# Editing a two-helix minibinder against a GIY-YIG nuclease family protein

The surface this binder covers is mostly helical, with exposed aromatic and aliphatic side chains set among polar and charged ones. It belongs to a GIY-YIG nuclease family protein, and the binder is a 63-residue miniprotein that lays two helices across it. All structures and binding effects here are computational predictions, with no experimental measurements behind them.

Target sequence: MNNFVEITSRIGRMYQDFLISGKGSGDIIEEIDKLSAELRRNGCVNSIFFETLLKQGFMFDMINYNKVAPSASQKSYVYVLHAEDSGLTKIGFSRRVNKRISEISRMSGGKLNLIAKIPADRELETKLHQKYYNYRSHGEWFSLNRCHLKELKEMPGNELK

Starting binder: MKELLLKNKKAVEEFYKLKMDGLKERYDASESEEAKKYIIESANFKKKNYKELIKAIEEEMNQ

The two are predicted to dock like this:
Amino acid sequence: MNNFVEITSRIGRMYQDFLISGKGSGDIIEEIDKLSAELRRNGCVNSIFFETLLKQGFMFDMINYNKVAPSASQKSYVYVLHAEDSGLTKIGFSRRVNKRISEISRMSGGKLNLIAKIPADRELETKLHQKYYNYRSHGEWFSLNRCHLKELKEMPGNELK
Amino acid sequence: MKELLLKNKKAVEEFYKLKMDGLKERYDASESEEAKKYIIESANFKKKNYKELIKAIEEEMNQ
């Protein structure tokens, strides 16, 4: 397992959640520091340059947070999409599920079936990504079987039951 | 070594996509033109940083 890849993915999801909800900003700097230490130990990427670019981007968003953050009352969802052409299943997080599906459909061109839409925060998406870790194909897409899809469909709070 | 750098490059690309997805989510949810302007500025800043980071990785791969 590549520690750089794992740490970068974790920071990316924390950062995405910060951009959407405004939560977790304190932990992101700590994780960037851990990533920089890992890069220095391995010597494969200029760790100081990478750290600087990450911190600059994050500080910009922190300074402007109140201008970009959503209303605290806005609902968010974990959603599950099954792509018929590839057979892959995306587990994602969004405040605008229908709009997000339209964007994904335009990029893929294939038929997408919405299997689950669950009111939740980012933590549920993270737990599901960890649960199905061994079935990950790429990014947020997983090679799930019928039993897995049934589990997701039957999750408490799924508005599509 | 080049294999590790290639994996790191892919991770940086995914990291960039995650940030841009978050900004787009925020942009689409925004009702304020001022907020939309700042979201676009953040996206442009991150695009510039991404290009610089990818260039640095590619330069290291070519040593």

At the start, the binder's first helix runs past target Phe4, Thr8, Gly12, Tyr15 and Leu19. Its second helix crosses target Phe49, Leu53, Phe60, Asp61 and Val68. In each round, a script edits the binder, and the result is compared with the baseline, the best design so far. Edits carry forward only if they improve on it.

## Round 1: K19L/F45L

K19L/F45L is predicted to boost binding greatly. Binder Lys19 lies against target Tyr15, and leucine keeps that contact while adding target Leu19. On the second helix, binder Phe45 spans target Gln56, Gly57 and Phe60, whereas leucine touches only Phe60. Replacing a charge with a hydrocarbon plausibly suits the greasy patch at target Tyr15 and Leu19, though neither edit is tested alone. Both enter the baseline.

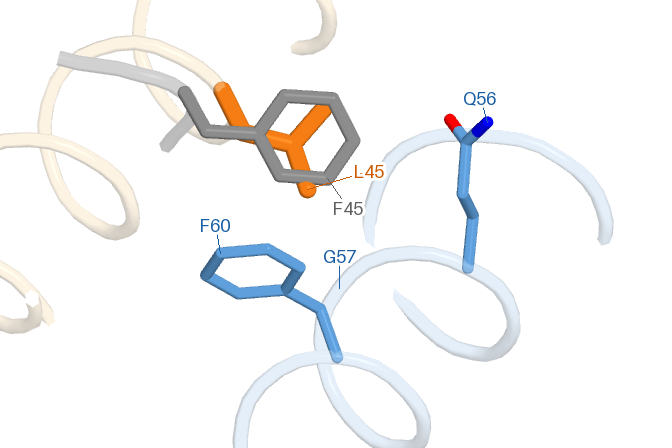
F45L beside target Gln56, Gly57 and Phe60, with the old side chain in gray, the new one in orange and target residues in blue. Throughout, dashed lines are the polar contacts of just the one model drawn; only those that persist from model to model count as bonds in the text.

## Round 2: K17I/L18D

With K17I/L18D, the design is predicted to bind worse. Binder position 17 has no lasting contact either way. Binder Leu18 covers target Gly12, Arg13 and Gln16, but aspartate retains only the backbone hydrogen bond to Gln16. The likely cost is the lost nonpolar cover, and no salt bridge to target Arg13 forms to replace it. Neither edit is kept.

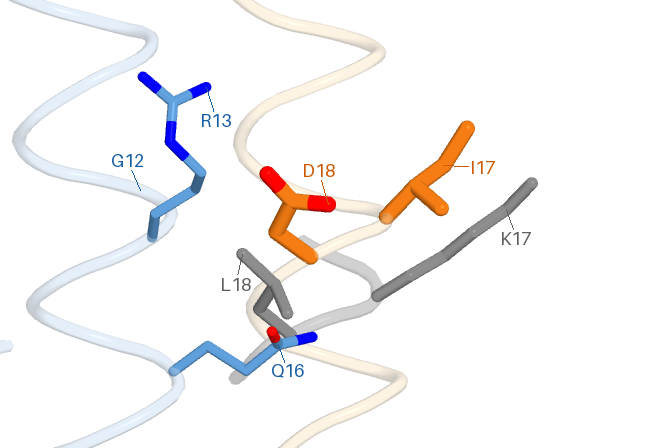
L18D and K17I, with target Gly12, Arg13 and Gln16.

## Round 3: A29N/N62E

The predicted effect of A29N/N62E is positive. Binder Ala29, on the first helix, only grazes the target, while asparagine offers an amide that hydrogen-bonds to target Arg96. Binder position 62 stays clear of the target. The new bond may help, although binder Lys46 loses one to target Tyr15 and the edits cannot be separated. Both are carried forward.

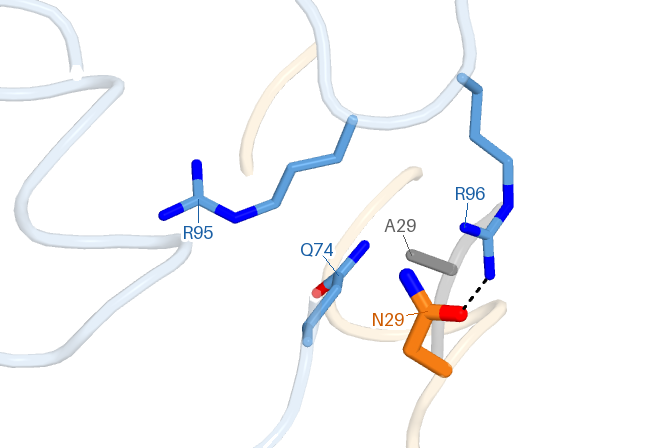
A29N near target Gln74, Arg95 and Arg96.

## Round 4: L18A/E41Y

L18A/E41Y is predicted to destabilize the complex severely. Alanine at binder position 18 keeps the backbone bond but gives up the side-chain contacts with target Gly12, Arg13 and Gln16, presumably because it is too short. Binder Tyr41 meets target Phe60 just as glutamate does, while nearby binder Tyr38 loses its hold on target Asp61. Either change could contribute, and the baseline stands.

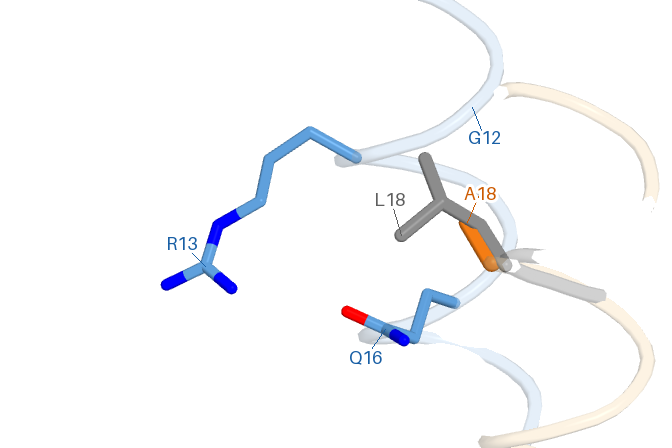
L18A with target Gly12, Arg13 and Gln16.

## Round 5: L5T/K46Y

After L5T/K46Y, the design is far less likely to bind, by the model. Binder Leu5 has only a glancing contact to lose. Binder Lys46 rests against target Tyr15 and forms a salt bridge with Asp61. Tyrosine hydrogen-bonds to both, and to the target backbone at Gly57 and Phe58, but carries no positive charge. Those bonds may not make up for the ion pair, and binder Leu18 and Leu19 also lose contacts. The edits are dropped.

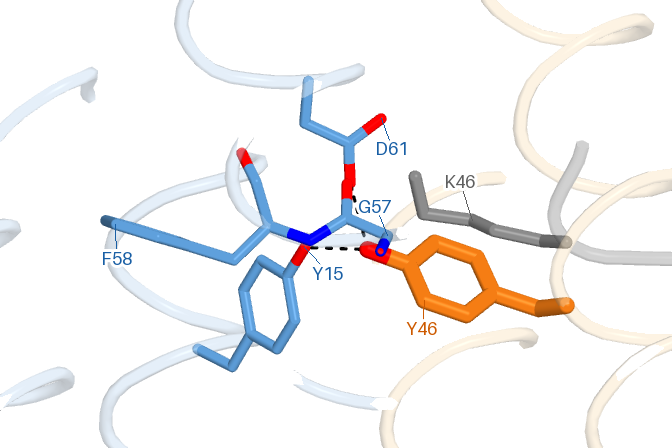
K46Y among target Tyr15, Gly57, Phe58 and Asp61.

## Round 6: R26Y/K46R

R26Y/K46R is predicted to diminish binding sharply, and the model cannot place the binder reliably. In the baseline, binder Arg26 hydrogen-bonds to target Tyr65 and the backbone of Val68, and leans on Pro70. Arginine at binder position 46 preserves lysine's charge but has a broader tip. Without a trustworthy structure, the cause remains open. The baseline is unchanged.

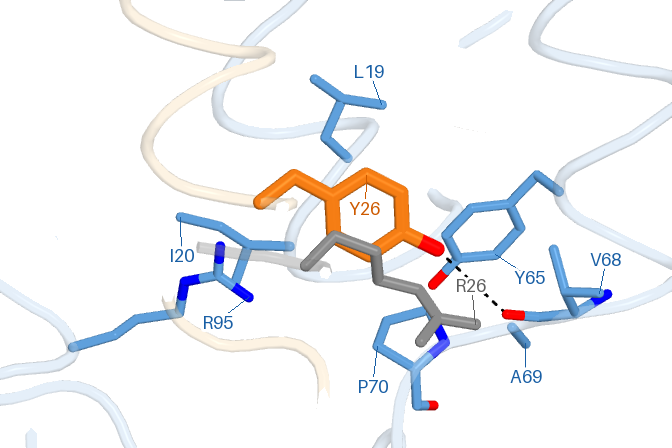
R26Y, with target residues including Tyr65, Val68 and Pro70.

## Round 7: L5A/L53R

For L5A/L53R, the predicted effect is negative. Alanine at binder position 5 gives up just a faint touch on target Asn46. Binder Leu53, on the second helix, sits against target Phe49 and Phe50, and arginine keeps only Phe50. A charged group is probably a poor match for this aromatic patch. Binder Asn49 also loses its hydrogen bond to target Gln56, and the pair is set aside.

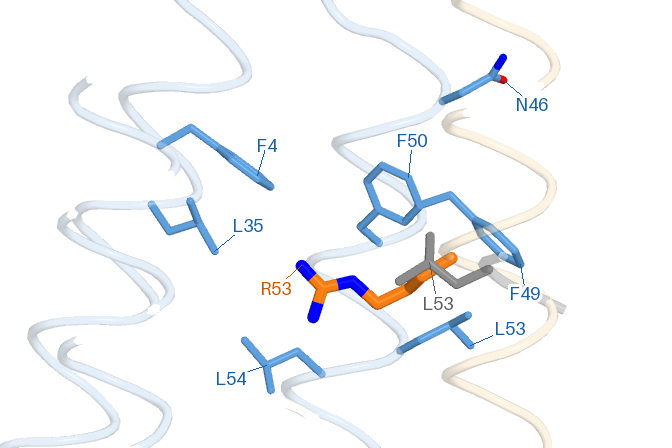
L53R near target Phe49, Phe50 and their neighbors.

## Round 8: L5A/F15M

L5A/F15M leaves predicted binding about the same. Binder Phe15 nestles among target Thr8, Ile11, Gly12, Tyr15, Phe50 and Leu54. Methionine, flexible and nonpolar, lets go of the target's Tyr15 and Phe50 but holds the rest, and binder Tyr16 picks up target Leu54. Since L5A appears harmless here, L53R becomes the likelier cause of round 7's decline. The baseline stays.

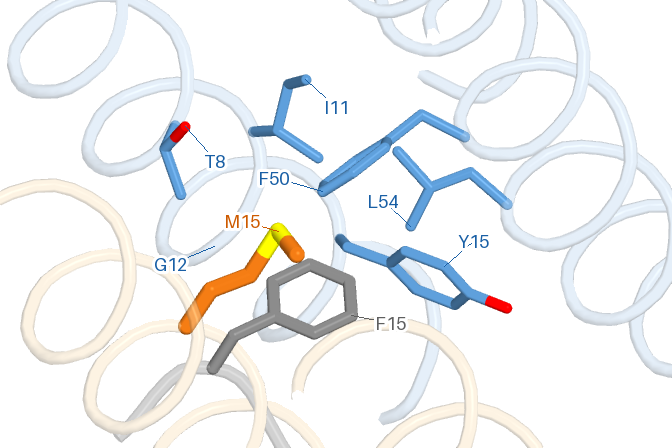
F15M with target Thr8, Ile11, Gly12, Tyr15, Phe50 and Leu54.

## Round 9: F15M/Y38T

With F15M/Y38T, the design is predicted to bind about as well as the baseline. Binder Met15 repeats its contacts from round 8. On the second helix, threonine loses binder Tyr38's hydrogen bond to target Asp61 and its contact with Tyr65, yet still touches Phe60, Asn64 and Val68. That hydrogen bond therefore looks dispensable here. Neither edit is adopted.

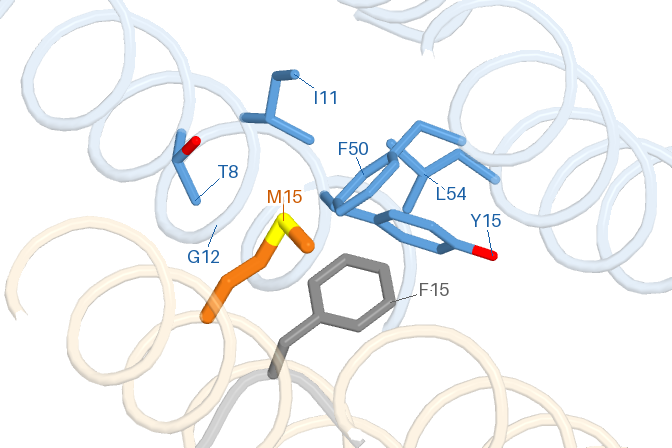
F15M amid target residues including Thr8, Ile11, Gly12 and Leu54.

## Round 10: A11F/N49Y

A11F/N49Y makes the design much less likely to bind, by the model, and no dependable arrangement of the complex emerges. In the baseline, binder Ala11 sits against target Val5, while binder Asn49 touches target Leu53 and hydrogen-bonds to Gln56. Large rings may crowd these sites, but there is no reliable structure to check. Both edits are discarded.

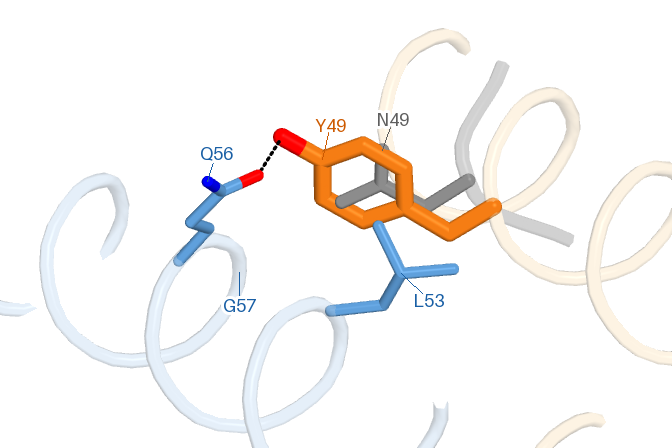
N49Y with target Leu53, Gln56 and Gly57.

## Round 11: F15I/E34F

F15I/E34F is predicted to bind far worse. Isoleucine at binder position 15 touches only target Thr8 and Phe50, leaving Ile11, Gly12, Tyr15 and Leu54. Its short, branched shape may lack the reach of phenylalanine or methionine. Meanwhile, binder Phe34 loses the contact that glutamate makes with target Val68, so the blame may be shared. The baseline holds.

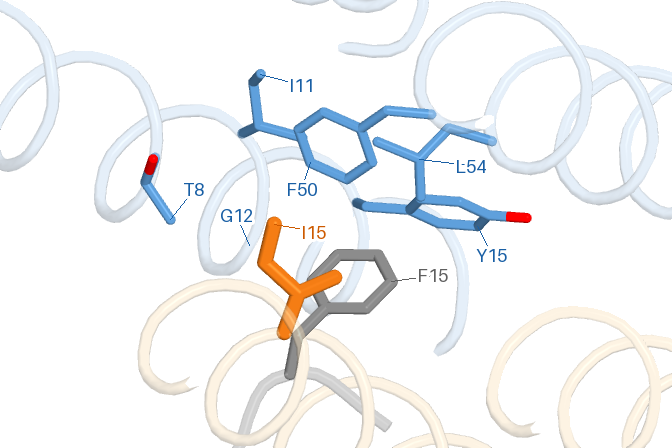
F15I with target Thr8, Ile11, Gly12, Tyr15, Phe50 and Leu54.

## Round 12: F15L/L18E

F15L/L18E has a strongly negative predicted effect. Leucine at binder position 15 reaches only target Ile11, again suggesting that being hydrophobic is not enough here. Binder Glu18 keeps target Gly12 and the backbone bond to Gln16, but no longer lies along the Arg13 and Gln16 side chains. Farther up the helix, binder Leu19 and Leu23 both part from target Leu19. Neither edit survives.

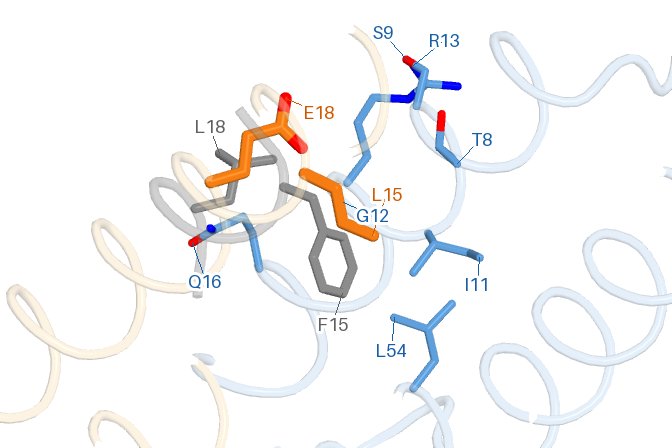
F15L and L18E, with target residues including Ile11, Gly12, Arg13 and Gln16.

## Round 13: L19P/R26Q

L19P/R26Q is predicted to destabilize the complex. Proline at binder position 19 keeps target Tyr15 but loses target Leu19. Binder Gln26 trades arginine's hydrogen bonds for new ones to target Ser71 and the backbone of target Leu19. Proline tends to distort helices, which could explain why binder Leu18 loses its backbone bond and Phe15 slips off target Thr8. The baseline remains.

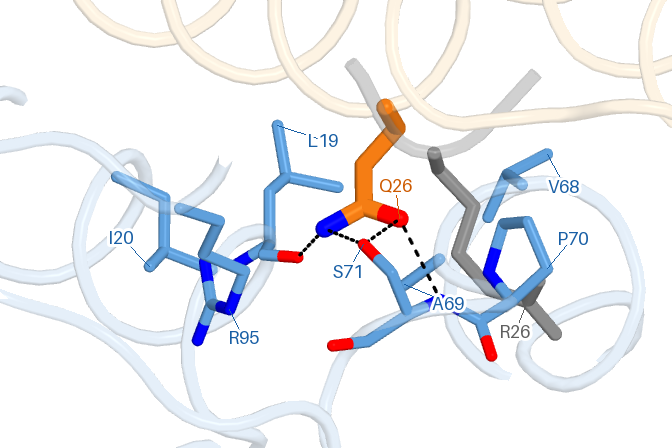
R26Q with target residues including Leu19, Val68, Pro70 and Ser71.

## Round 14: L4K/S30T

L4K/S30T is predicted to stabilize the complex. Near the start of the first helix, binder Lys4 brushes target Asn2, as leucine does, and also Asn42. Binder position 30, in the connecting loop, makes no persistent contact with either side chain. These contacts do not explain the gain, which may be indirect: binder Val12 and Tyr16 now both meet target Phe50. Both edits join the baseline.

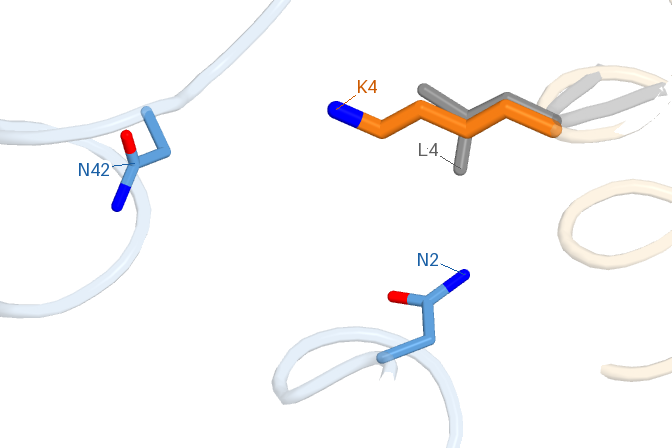
L4K near target Asn2 and Asn42, with the old binder laid onto the new pose.

## Round 15: A11G/L45R

The predicted effect of A11G/L45R is roughly neutral. Glycine at binder position 11 gives up target Val5 and just skims Thr8. Binder Arg45 lies against target Phe60 as leucine does, perhaps using the hydrocarbon part of its side chain. Both positions seem to allow some variation, but the edits are not retained.

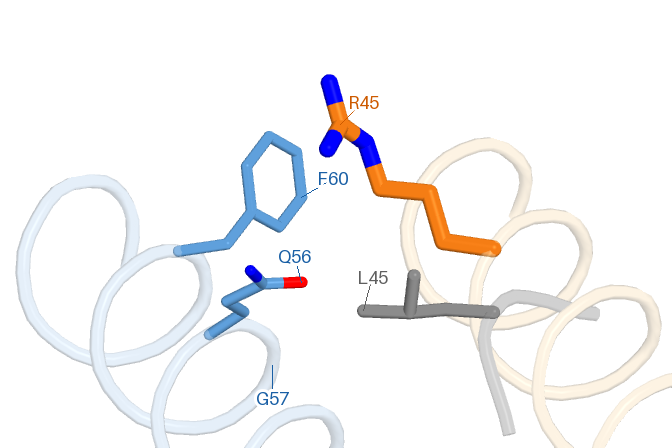
L45R beside target Gln56, Gly57 and Phe60.

## Round 16: G22Q/Y38H

G22Q/Y38H is predicted to diminish binding substantially. Binder Gly22 only skirts the target, whereas glutamine presses against target Tyr15 and Gln16 and hydrogen-bonds to the backbone of Gly12 and Gln16. Binder His38 abandons target Phe60, Asp61, Asn64 and Val68 for Lys67. Added bulk at binder position 22 may shift the fit, or histidine may lose a footing that threonine preserves. The baseline is kept.

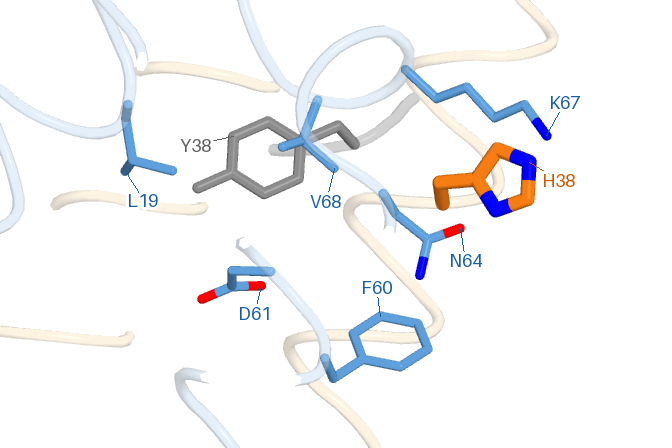
Y38H with target residues including Phe60, Asp61, Asn64, Lys67 and Val68.

## Round 17: L18Q/A35V

With L18Q/A35V, the design is predicted to bind much worse. Binder Gln18 still touches target Gly12 and Gln16 but loses Arg13. On the second helix, valine at binder position 35 meets target Lys67 instead of Val68, and binder Val12 leaves target Phe50. The polar replacement for binder Leu18 is a plausible cause, though valine's extra bulk could also matter. Both edits are left behind.

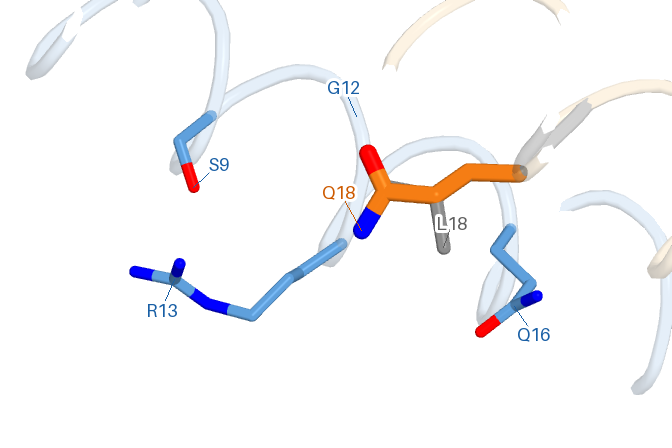
L18Q with target Ser9, Gly12, Arg13 and Gln16.

## Round 18: L18Q/L19W

L18Q/L19W has a large negative effect on predicted binding. This time binder Gln18 retains only its backbone bond to target Gln16. Binder Trp19 keeps target Tyr15 but swaps target Leu19 for Leu54 and Gly57. Its large ring may displace binder Phe15, which loses target Tyr15 and Phe50. The baseline does not change.

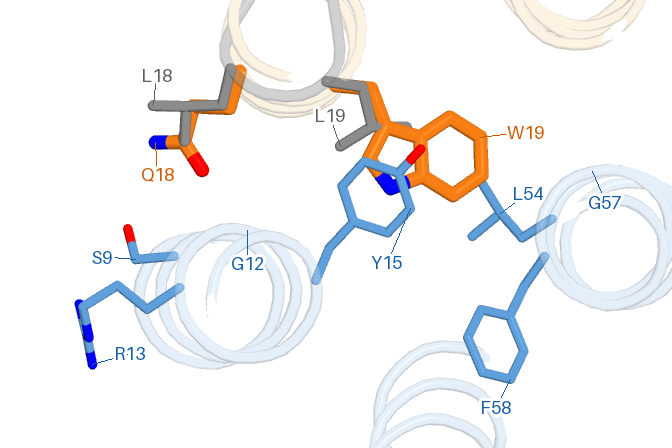
L18Q and L19W, with target residues including Gly12, Arg13, Tyr15, Leu54 and Gly57.

## What this target wants from a binder

The best design comes from round 14. It carries L4K/K19L/A29N/S30T/F45L/N62E and is predicted to bind far better than the starting binder, with a confidently modelled interface.

Final binder: MKEKLLKNKKAVEEFYKLLMDGLKERYDNTESEEAKKYIIESANLKKKNYKELIKAIEEEMEQ

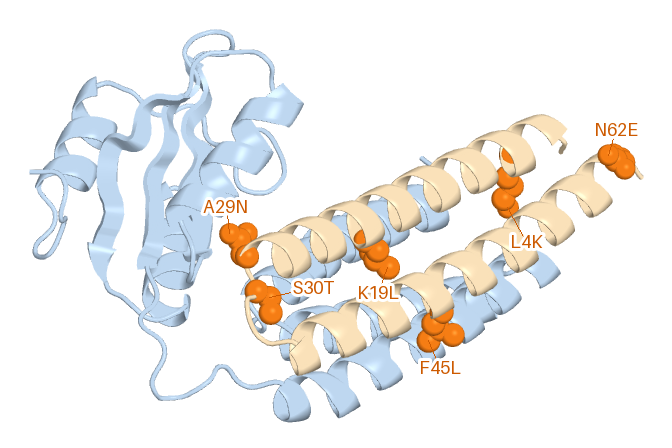
The whole final complex, with the target in pale blue, the binder in pale orange and side chains that differ from the start as orange spheres.

Because the edits come in pairs, preferences at single positions are inferences. On the binder's first helix, the predictions favor a long nonpolar side chain at position 15, phenylalanine or methionine, reaching target Thr8, Ile11, Gly12 and Leu54. They favor binder Leu18 over target Gly12, Arg13 and Gln16, since every design that replaces it fares worse. Binder Leu19 suits target Tyr15 and Leu19.

On the second helix, the predictions favor binder Lys46 paired with target Asp61, and binder Leu53 against target Phe49 and Phe50. Binder position 38 accepts tyrosine or threonine, both of which touch target Phe60, Asn64 and Val68, while position 45 accepts leucine or arginine.

The predictions weigh against isoleucine or leucine at binder position 15, small or polar residues at 18, proline or tryptophan at 19, and arginine at 53. Added bulk at binder positions 11, 22, 35, 46 and 49 also calls for caution. Extra hydrogen bonds are no guarantee of better predicted binding, and the favored designs keep their nonpolar contacts snug around an intact salt bridge.